Designing a minibinder for a Rhodobacterales DUF2268 domain-containing protein

The surface our binder covers on this DUF2268 domain-containing protein from Rhodobacterales is made of loops and short stretches of helix. It offers a glycine-rich loop, several hydrophobic side chains and a scattering of positive charges. Every structure here is a computer model, and every effect on binding is predicted from such models, not measured.

The target sequence: MSNWTLHWLDATGDLSAWKDRITGQINDAYGLMSPFVRPSQMDVLIERGNETVTPETGMSAHVTRPNLSTLIFDPYNENFADTLTNGLVQRQMVKTAHLAMRAAGPGYGFTLGGAMVSEGLAAQFVRLVFDSPREPWDCAFDDDELVKLWPDQRTMMSTKFDHSEWFSGAGAYPRWLGYTMGARIVENWLLSGADLTPERLINVPAPKVLNAVAAQALVS

The starting design, a helical minibinder: MDKEFEELFGQDGTSKETLEKAMKISKDVLEDYFDMKSELDPSKSREQKALELLLKYFEDNNYEYDEDELIFILESILFFYEDPEEEYKKR

Structure prediction before any mutation:
């Protein structure tokens, strides 16, 4: 009864031994998420990946448009086996499902601030569903580091930012900076009295979250 | 002026005139949203619809803008899109 359709992009068969397990974990994610919000119709691409996955986990997950989540696995990565036992597949599936629903609703955001908010809301939604600790990328920096790197308003509103530079370490900024900033922005928004509901985490406009003055509180 | 809006969009010394203009345009575009709701592609996100309506507003009014102004006003619209029927009634 799932609203998700799975599409395997594994022409060489390198994922064949894991197909039933990964499918079961995606189905688990659907069921765990459902009491919080009915998952939207979505295509899920499951790809055999190479060096593009996160080396600490042997997987990556992303959303580039509404109604499409992509999960990428490298079965030769040394951490892949742990990923299939520690719940990460389920959490990343729920994270990308949230991002896909947000992309279809308010939008992922076309500014740096919008992207940070979207990633932070997705992270918070995962924590709501699983009662889990933050992922390493969501807490990679302490307050002093964040204050030193915090972008000004013009940069936050930029549409010309490079996502990989801010989030993946491919440029001027350390890896995972944008994920940690987004998580902190959303955390401060919630501390300002925002209602923590599944629907709100999906649908709140990014400017409302940024308005909670989370970034200014860090720099004052 | 909406205080929450001013706090976010007035950072970096933005003039009150700029804030008032962005708020007015945002509310006019919100009105166009309700007038044209059935004509908008339902598969597009709210931010995509807002961009299309803002560009139409600028064209219809012969309004000249640069990219910075476009993004500022667009983010202003998105600020108000949380509950567009509620925001429309506040006009």
């Amino acid at each position: 009864m799932s609203n998700w359709t799975l599409h395997w992009l594994d022409a060489t068969g390198d994922l064949s031994a894991w197909k039933d397990r990964i499918t079961g974990q995606i189905n688990d994610a659907y069921g765990l998420m459902s009491p919080f919000v009915r998952p939207s119709q979505m295509d899920v691409l499951i790809e055999r990946g190479n060096e593009t996955v996160t080396p600490e986990t042997g997987m990556s997950a992303h959303v580039t448009r509404p109604n499409l989540s992509t999960l990428i696995f490298d079965p030769y990565n040394e951490n892949f086996a742990d990923t299939l036992t520690n719940g990460l597949v389920q959490r990343q599936m729920v994270k990308t499902a949230h991002l896909a629903m947000r992309a279809a609703g308010p939008g992922y955001g076309f500014t740096l601030g919008g992207a940070m908010v979207s990633e932070g809301l997705a992270a918070q939604f995962v924590r709501l569903v699983f009662d889990s600790p933050r992922e390493p990328w969501d807490c990679a920096f302490d307050d002093d580091e964040l204050v030193k790197l915090w972008p000004d308003q013009r940069t936050m509103m930029s549409t010309k930012f490079d996502h990989s530079e801010w989030f993946s370490g491919a440029g001027a900024y350390p890896r995972w900076l944008g994920y940690t900033m987004g998580a902190r922005i959303v955390e401060n928004w919630l501390l300002s009295g925002a209602d923590l509901t599944p629907e709100r985490l999906i649908n709140v406009p990014a400017p409302k979250v940024l308005n909670a003055v989370a970034a200014q509180a860090l720099v004052s | 002026m909406d205080k929450e809006f001013e706090e976010l969009f007035g950072q970096d010394g933005t003039s009150k005139e700029t804030l008032e203009k962005a708020m007015k345009i945002s509310k006019d575009v919100l009105e166009d949203y309700f007038d044209m709701k059935s004509e908008l592609d339902p598969s597009k996100s709210r931010e995509q619809k807002a961009l299309e309506l803002l560009l139409k507003y600028f064209e219809d009014n012969n309004y000249e803008y640069d990219e910075d102004e476009l993004i500022f006003i667009l983010e202003s619209i998105l600020f108000f899109y949380e509950d567009p029927e509620e925001e429309y009634k506040k006009r």

The binder has 91 residues, so any residue numbered above that is the target's. Each trial mutates the best design so far and is compared with it.

1. What happens if we begin with Leu8Met/Gln11Glu/Glu47Ala/Leu74His? The set is predicted to impair binding severely, and no reliable complex emerges. In the starting design, Leu8 rests on the target's Pro207 and Asn211, Gln11 on Gln153, and Leu74 on Phe110. Glu47 hydrogen-bonds to the backbone of Tyr108 and Gly109, which an alanine side chain cannot do. That is a plausible cost, but any of these mutations could be responsible.

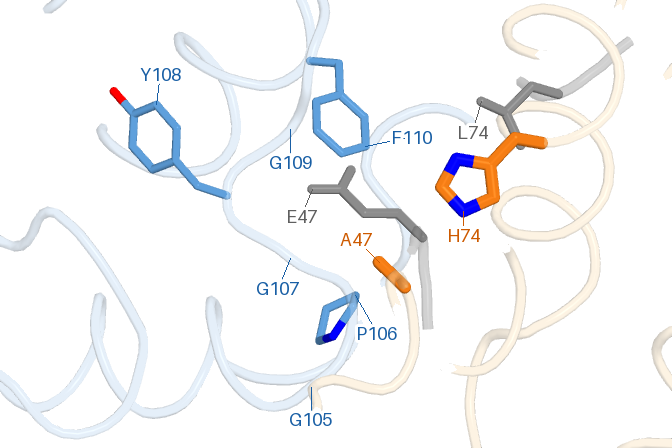
Glu47Ala and Leu74His by the target's Gly105 to Phe110, with old side chains gray, new ones orange and target residues blue. These views use one predicted model apiece and draw its polar contacts as dashes; the description keeps to bonds found in a majority of the models.

2. What about Gln48Lys alone, in the binder's third helix? It is predicted to impair binding greatly. Gln48 has no consistent contact with the target, yet with lysine there the binder has no dependable placement. The contacts do not explain this result.

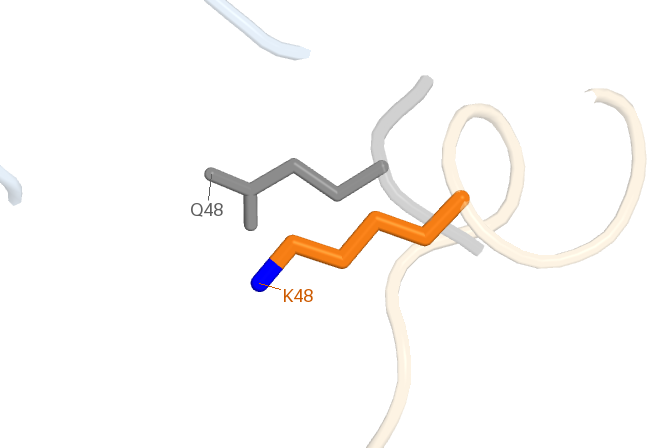
Gln48Lys, with no target residue near enough to be drawn.

3. How does Ile71Gly, in the fourth helix, fare? It is predicted to improve binding greatly. Ile71 lay against the target's Thr159, whereas glycine only grazes Thr111, Met157 and Thr159. Elsewhere, Leu8 gains contact with Met157, and Asp12 hydrogen-bonds to the Gln153 backbone, though it also nears the like-charged Asp152. Glu67 loses its salt bridge to Lys160. Removing bulk may let the binder settle more snugly. We carry Ile71Gly forward.

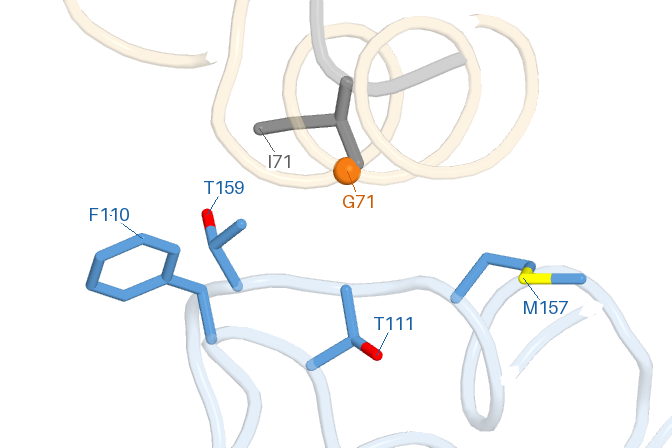
Ile71Gly among the target's Phe110, Thr111, Met157 and Thr159.

4. What does Asp68His do in the same helix? A large impairment of binding is predicted. Asp68 forms a salt bridge with the target's Arg154 and a hydrogen bond with Ser158. Histidine still leans on Arg154 but makes neither bond, and the binder's Leu8, Arg46 and Glu47 each lose some packing. Asp66 picks up a salt bridge to Arg154, apparently without compensating. This spot seems to suit a small, negative side chain.

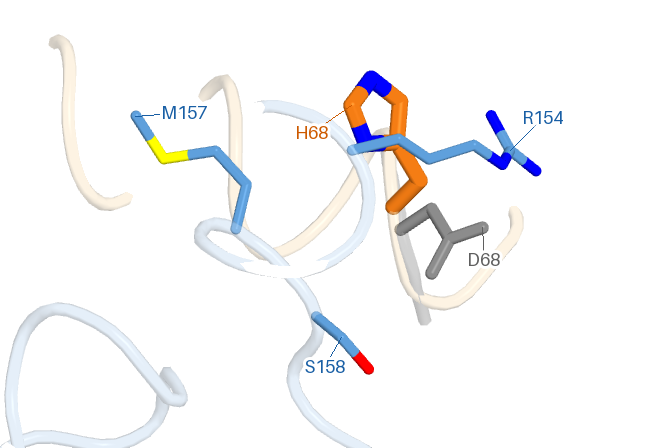
Asp68His beside the target's Arg154, Met157 and Ser158.

5. Suppose we make Glu4Lys/Glu7Phe/Asp35Ser/Arg46Gln? Together they are predicted to impair binding. Position 4 only brushes the target's Asn211 either way, and position 35 has no regular contact. Phe7 turns a light touch on Asn211, Ala214 and Ala215 into packing. Gln46 keeps the backbone bond to Gly105 but loses arginine's hydrogen bond to Asn203, while Glu67 and Asp68 lose bonds to Thr159 and Ser158. The lost bonds may outweigh the added packing.

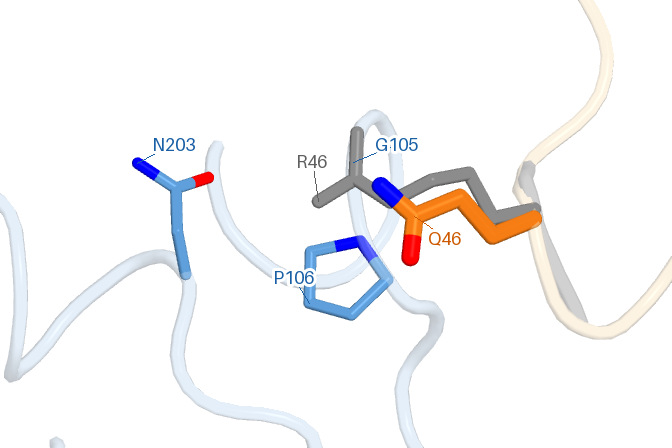
Arg46Gln near the target's Gly105, Pro106 and Asn203.

6. What follows from Glu82Ser, in the loop after the fourth helix? Predicted binding is essentially unchanged, and we keep the glutamate. Glu82 forms a salt bridge with the target's Arg200 and lies against Pro205, and serine does neither. A salt bridge at the edge of an interface can be worth little, probably because water serves both charges nearly as well.

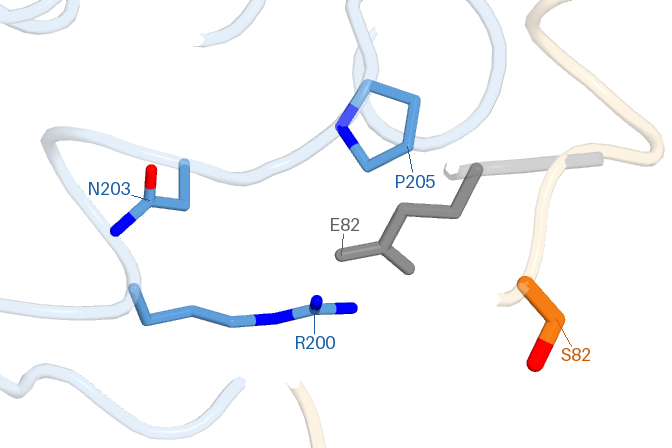
Glu82Ser near the target's Arg200, Asn203 and Pro205.

7. And if we reverse a charge in the fourth helix with Glu75Lys? This is predicted to impair binding sharply, leaving no trustworthy complex. Glu75 hydrogen-bonds to the target's Thr111 and nestles against Thr111, Met157 and Pro207. Those surroundings are largely nonpolar, and they may have no good place for lysine's positive tip.

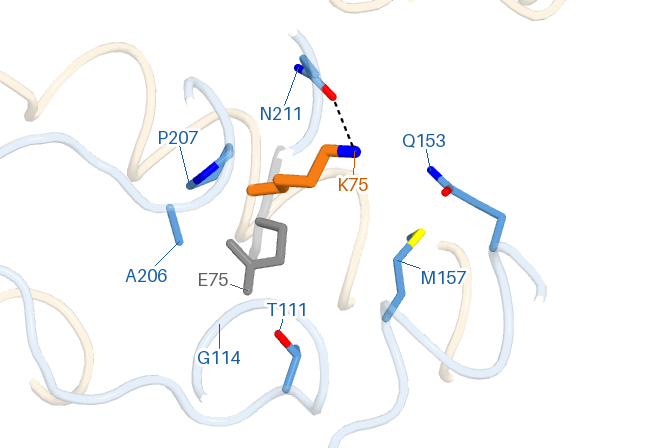
Glu75Lys amid the target's Thr111, Met157 and Pro207.

8. How about another reversal, Asp12Lys, in the loop after the first helix? The mutation is predicted to impair binding. Lysine removes the like-charge pairing with the target's Asp152, but forms no lasting contact and gives up the hydrogen bond to the Gln153 backbone. Glu67, Asp68 and Leu70 also lose contacts with Ser158 or Thr159. Relieving an apparent repulsion is not enough here.

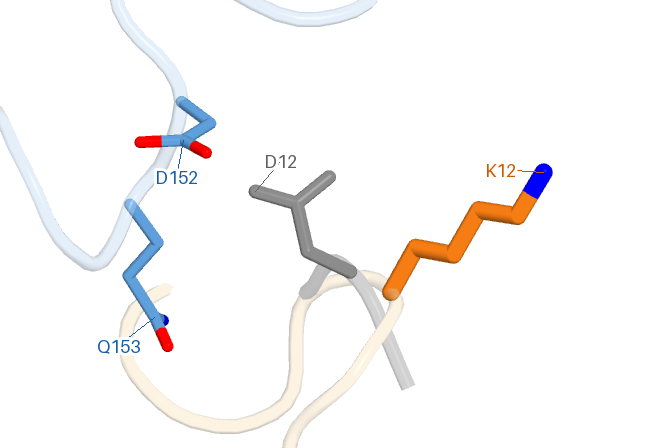
Asp12Lys next to the target's Asp152 and Gln153.

9. What comes of adding aromatic rings with Gly10Phe/Arg46Phe/Glu67Phe/Glu82Phe? They are predicted to impair binding heavily. Phe10 loses glycine's faint touch on the target's Gln153. Phe46 keeps its backbone bond to Gly105 but drops the packing and the bond to Asn203. Phe67 stays against Lys160 with less backbone bonding to Thr159, and Phe82 merely skims Pro205, without the Arg200 salt bridge. Leu8, Asp68 and Leu70 lose contacts too. The rings seem to find no new surface to pay for these losses.

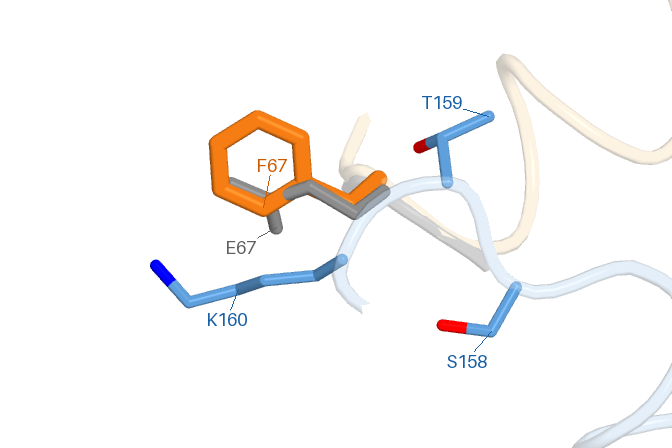
Glu67Phe beside the target's Ser158, Thr159 and Lys160.

10. Where does Glu7Leu/Leu8Phe/Gln48Lys/Gly71Trp take us? The combination is predicted to impair binding greatly. Leu7 meets the target's Ala215, and Lys48 loses glutamine's slight touch on Phe110. Phe8 adds a backbone bond to Asn211 but abandons Met157 and Pro207. Trp71 presses on Phe110 and Thr159 and hydrogen-bonds to the latter. Meanwhile Glu67 trades its backbone bonds to Thr159 for the Lys160 salt bridge, and Asp12 lets go of Gln153. This partly reverses the shifts seen with glycine, suggesting that bulk at 71 props the surfaces apart, though tryptophan is not tested alone.

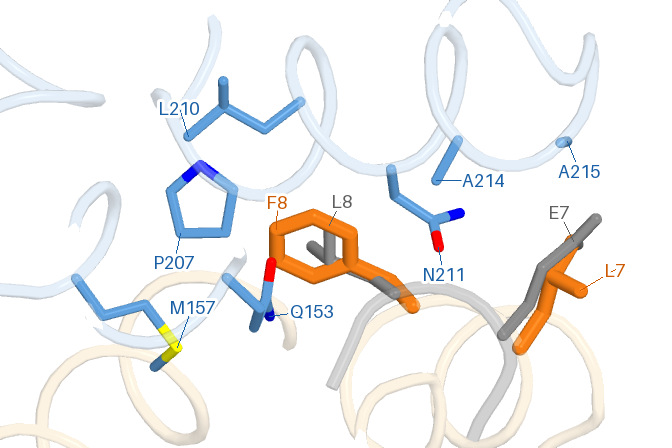
Leu8Phe and Glu7Leu near the target's Met157, Pro207, Asn211 and Ala215.

11. What is the effect of Leu74Tyr, in the fourth helix? It is predicted to impair binding drastically. Leu74 sits against the target's Phe110, and with tyrosine the complex no longer models convincingly. Pairing two rings sounds attractive, but tyrosine is larger, stiffer and tipped with a hydroxyl, and probably fits this space less well than leucine.

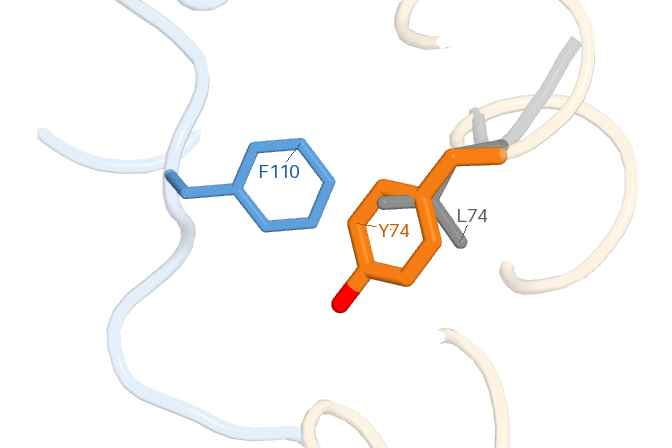
Leu74Tyr beside the target's Phe110.

12. Now, what about Glu7Phe/Phe9Tyr/Asp12Asn/Glu47Ile? Again the set is predicted to impair binding severely, with no reliable pose to inspect. Beforehand, Glu7 hardly reaches the target, Phe9 lies on Met157, and Asp12 bonds to the Gln153 backbone. Glu47 bonds to the backbone of Tyr108 and Gly109, which isoleucine's side chain cannot do. That is a reasonable suspect, although nothing isolates it.

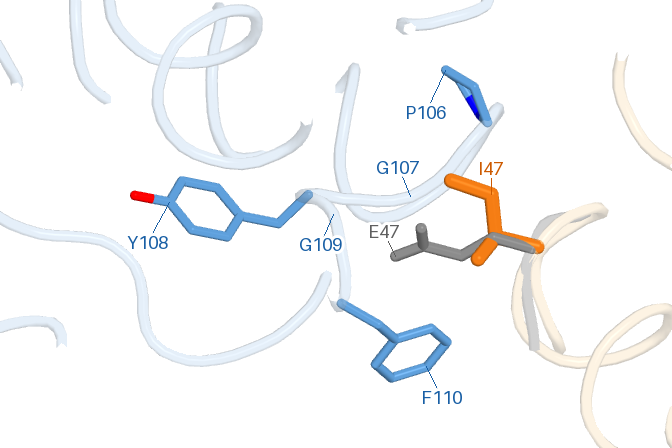
Glu47Ile, overlaid on the earlier design's pose, along the target's Pro106 to Phe110.

13. How does the binder respond to Phe9Met/Glu47Tyr/Gln48Arg/Leu70Ile? These mutations are predicted to impair binding greatly, and its placement becomes uncertain. They alter Phe9 on the target's Met157, Leu70 on Thr159, Gln48 at the fringe of Phe110, and Glu47 on the glycine-rich loop. A carboxylate is well suited to accepting bonds from backbone NH groups, and tyrosine is likely a poor substitute, but the blame may be shared.

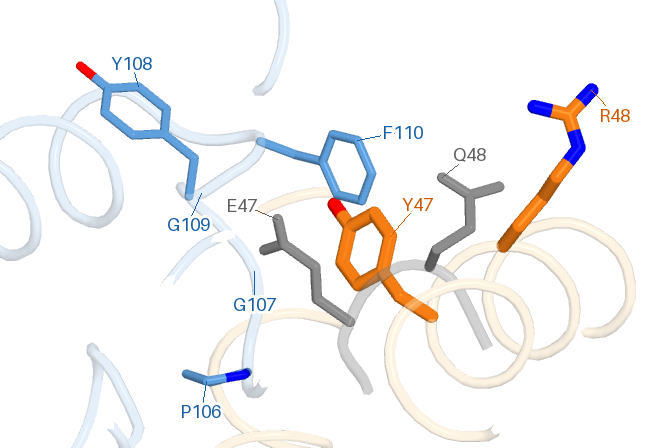
Glu47Tyr and Gln48Arg, overlaid on the earlier design's pose, by the target's Pro106 to Phe110.

14. What do we get from Ser43Glu/Gln48Lys/Ala50Ile/Glu75Met? This set is predicted to improve binding. Positions 43 and 50 make no sustained target contact before or after. Lys48 now packs against the target's Phe110. Met75 gives up the hydrogen bond to Thr111 but keeps the packing on Thr111, Met157 and Pro207, plausibly sparing the cost of burying a charge. Gln11 gains a backbone bond to Gln153, while Arg46 and Glu47 shed some packing on the glycine-rich loop. No single mutation can take the credit, and Gln48Lys alone fared badly in the starting design, so context seems to matter. We carry all four forward.

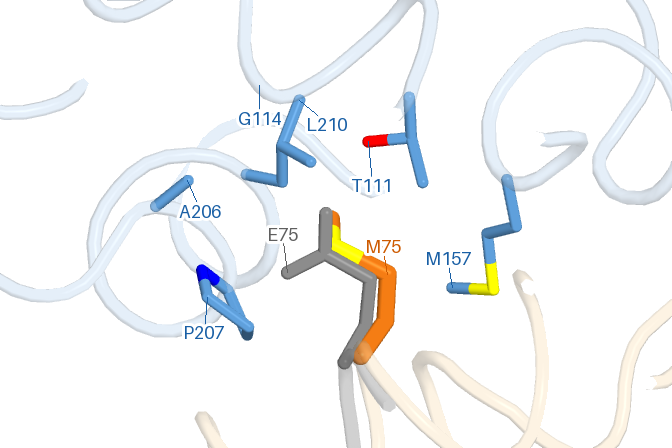
Glu75Met among the target's Thr111, Met157 and Pro207.

15. What does Leu51Val change, in the third helix? It is predicted to impair binding substantially. Both leucine and valine rest against the target's Phe110, so the contacts offer no explanation. Valine is shorter and less comfortable in a helix, which might loosen the local fit.

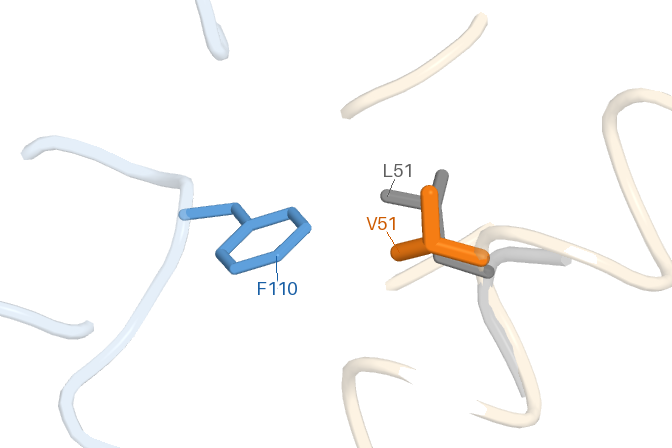
Leu51Val against the target's Phe110.

16. Suppose we try Phe9Gly/Ser45Trp/Lys48Glu/Glu67Arg? The prediction is that they impair binding severely, and no credible complex forms. Glycine removes the ring that lay on the target's Met157, and tryptophan adds bulk where Ser45 skirted Ala103 to Gly107. Glutamate reverses the charge beside Phe110. Arginine puts a positive charge where Glu67 lay against Lys160 and bonded through its backbone to Thr159. Any of these could contribute.

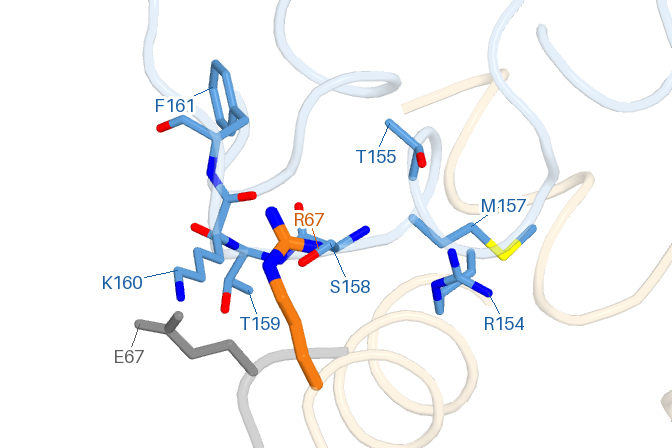
Glu67Arg, overlaid on the earlier design's pose, near the target's Arg154, Thr159 and Lys160.

17. What happens with Glu47Arg/Leu70Ile/Met75Phe/Asp83Phe? Here too the mutations are predicted to impair binding greatly, without a dependable pose. Glu47 has been bonding to the backbone of the target's Gly109 and Phe110, and arginine's side chain cannot accept such bonds. Phenylalanine may be too rigid for Met75's niche by Thr111, Met157 and Pro207. Leu70 was touching Thr159, while Asp83 had no regular partner. We cannot separate their effects.

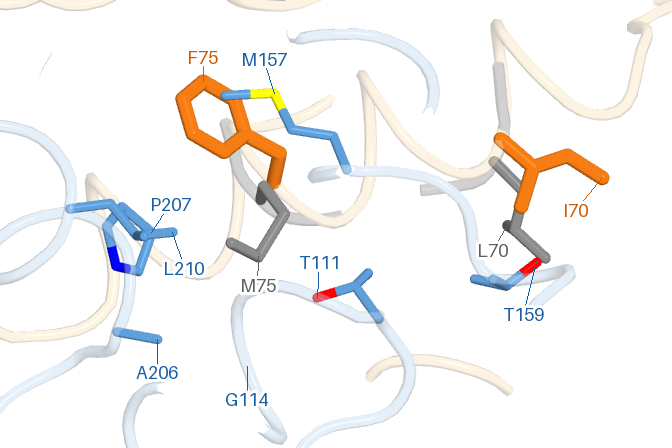
Met75Phe and Leu70Ile, overlaid on the earlier design's pose, near the target's Thr111, Met157, Thr159 and Pro207.

18. And how does Leu8Met/Glu67Ala/Asp68Glu/Leu74Gln fare? It is predicted to impair binding severely, with no convincing placement. Leu8 was lodged against the target's Met157, Pro207, Leu210 and Asn211, and Glu67 against Lys160. Glutamate at 68 keeps the charge but may overreach Arg154 and Ser158, while glutamine at 74 brings a polar group to Phe110. The individual costs remain unknown.

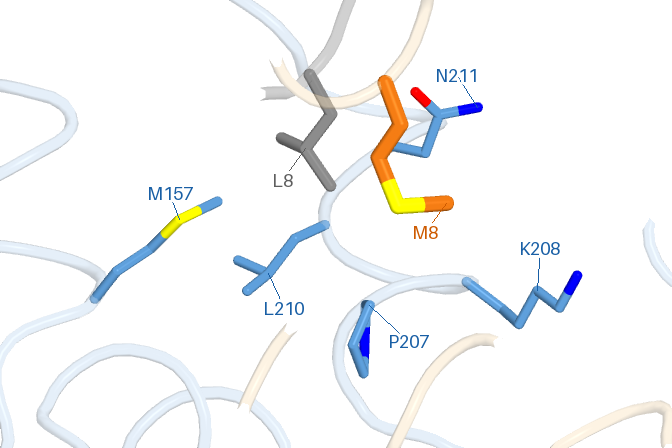
Leu8Met, overlaid on the earlier design's pose, beside the target's Met157, Pro207, Leu210 and Asn211.

The best design overall comes from trial 14 and carries Ser43Glu/Gln48Lys/Ala50Ile/Ile71Gly/Glu75Met. Its interface is modelled with confidence, and it is predicted to bind far better than the starting design.

Its sequence: MDKEFEELFGQDGTSKETLEKAMKISKDVLEDYFDMKSELDPEKSREKKILELLLKYFEDNNYEYDEDELGFILMSILFFYEDPEEEYKKR

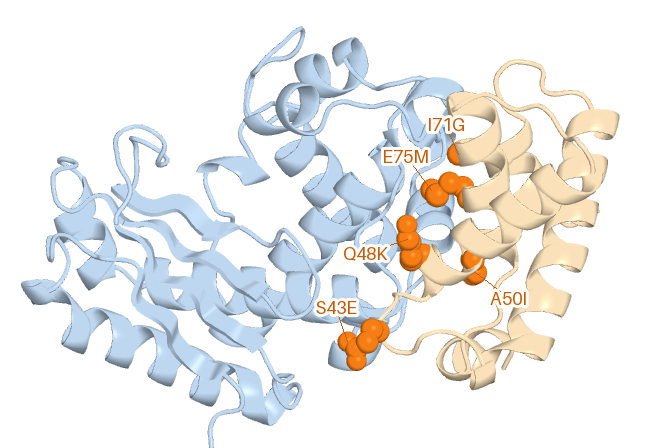
The final complex, with the target pale blue, the binder pale orange and side chains that differ from the start as orange spheres.

So what does this target want from a binder? The predictions favor leucines at binder positions 51 and 74 against the target's Phe110, and glycine at 71, leaving room near Thr159. Around Met157 and Pro207 they favor hydrophobic packing from Leu8, Phe9, Phe72, Met75, Leu78 and Phe79, although none of these is shown to help on its own.

Among polar contacts, the predictions favor Asp68 facing Arg154 and Ser158, and aspartate over lysine at 12. They also support keeping Arg46 and Glu47 on the glycine-rich loop and Glu67 beside Thr159 and Lys160, though these are only ever changed in groups. The salt bridge from position 82 appears dispensable, and lysine at 48 seems to depend on its setting.

The predictions argue against bulk at 71, lysine at 75, histidine at 68, and either shortening Leu51 or enlarging Leu74 beside the target's Phe110.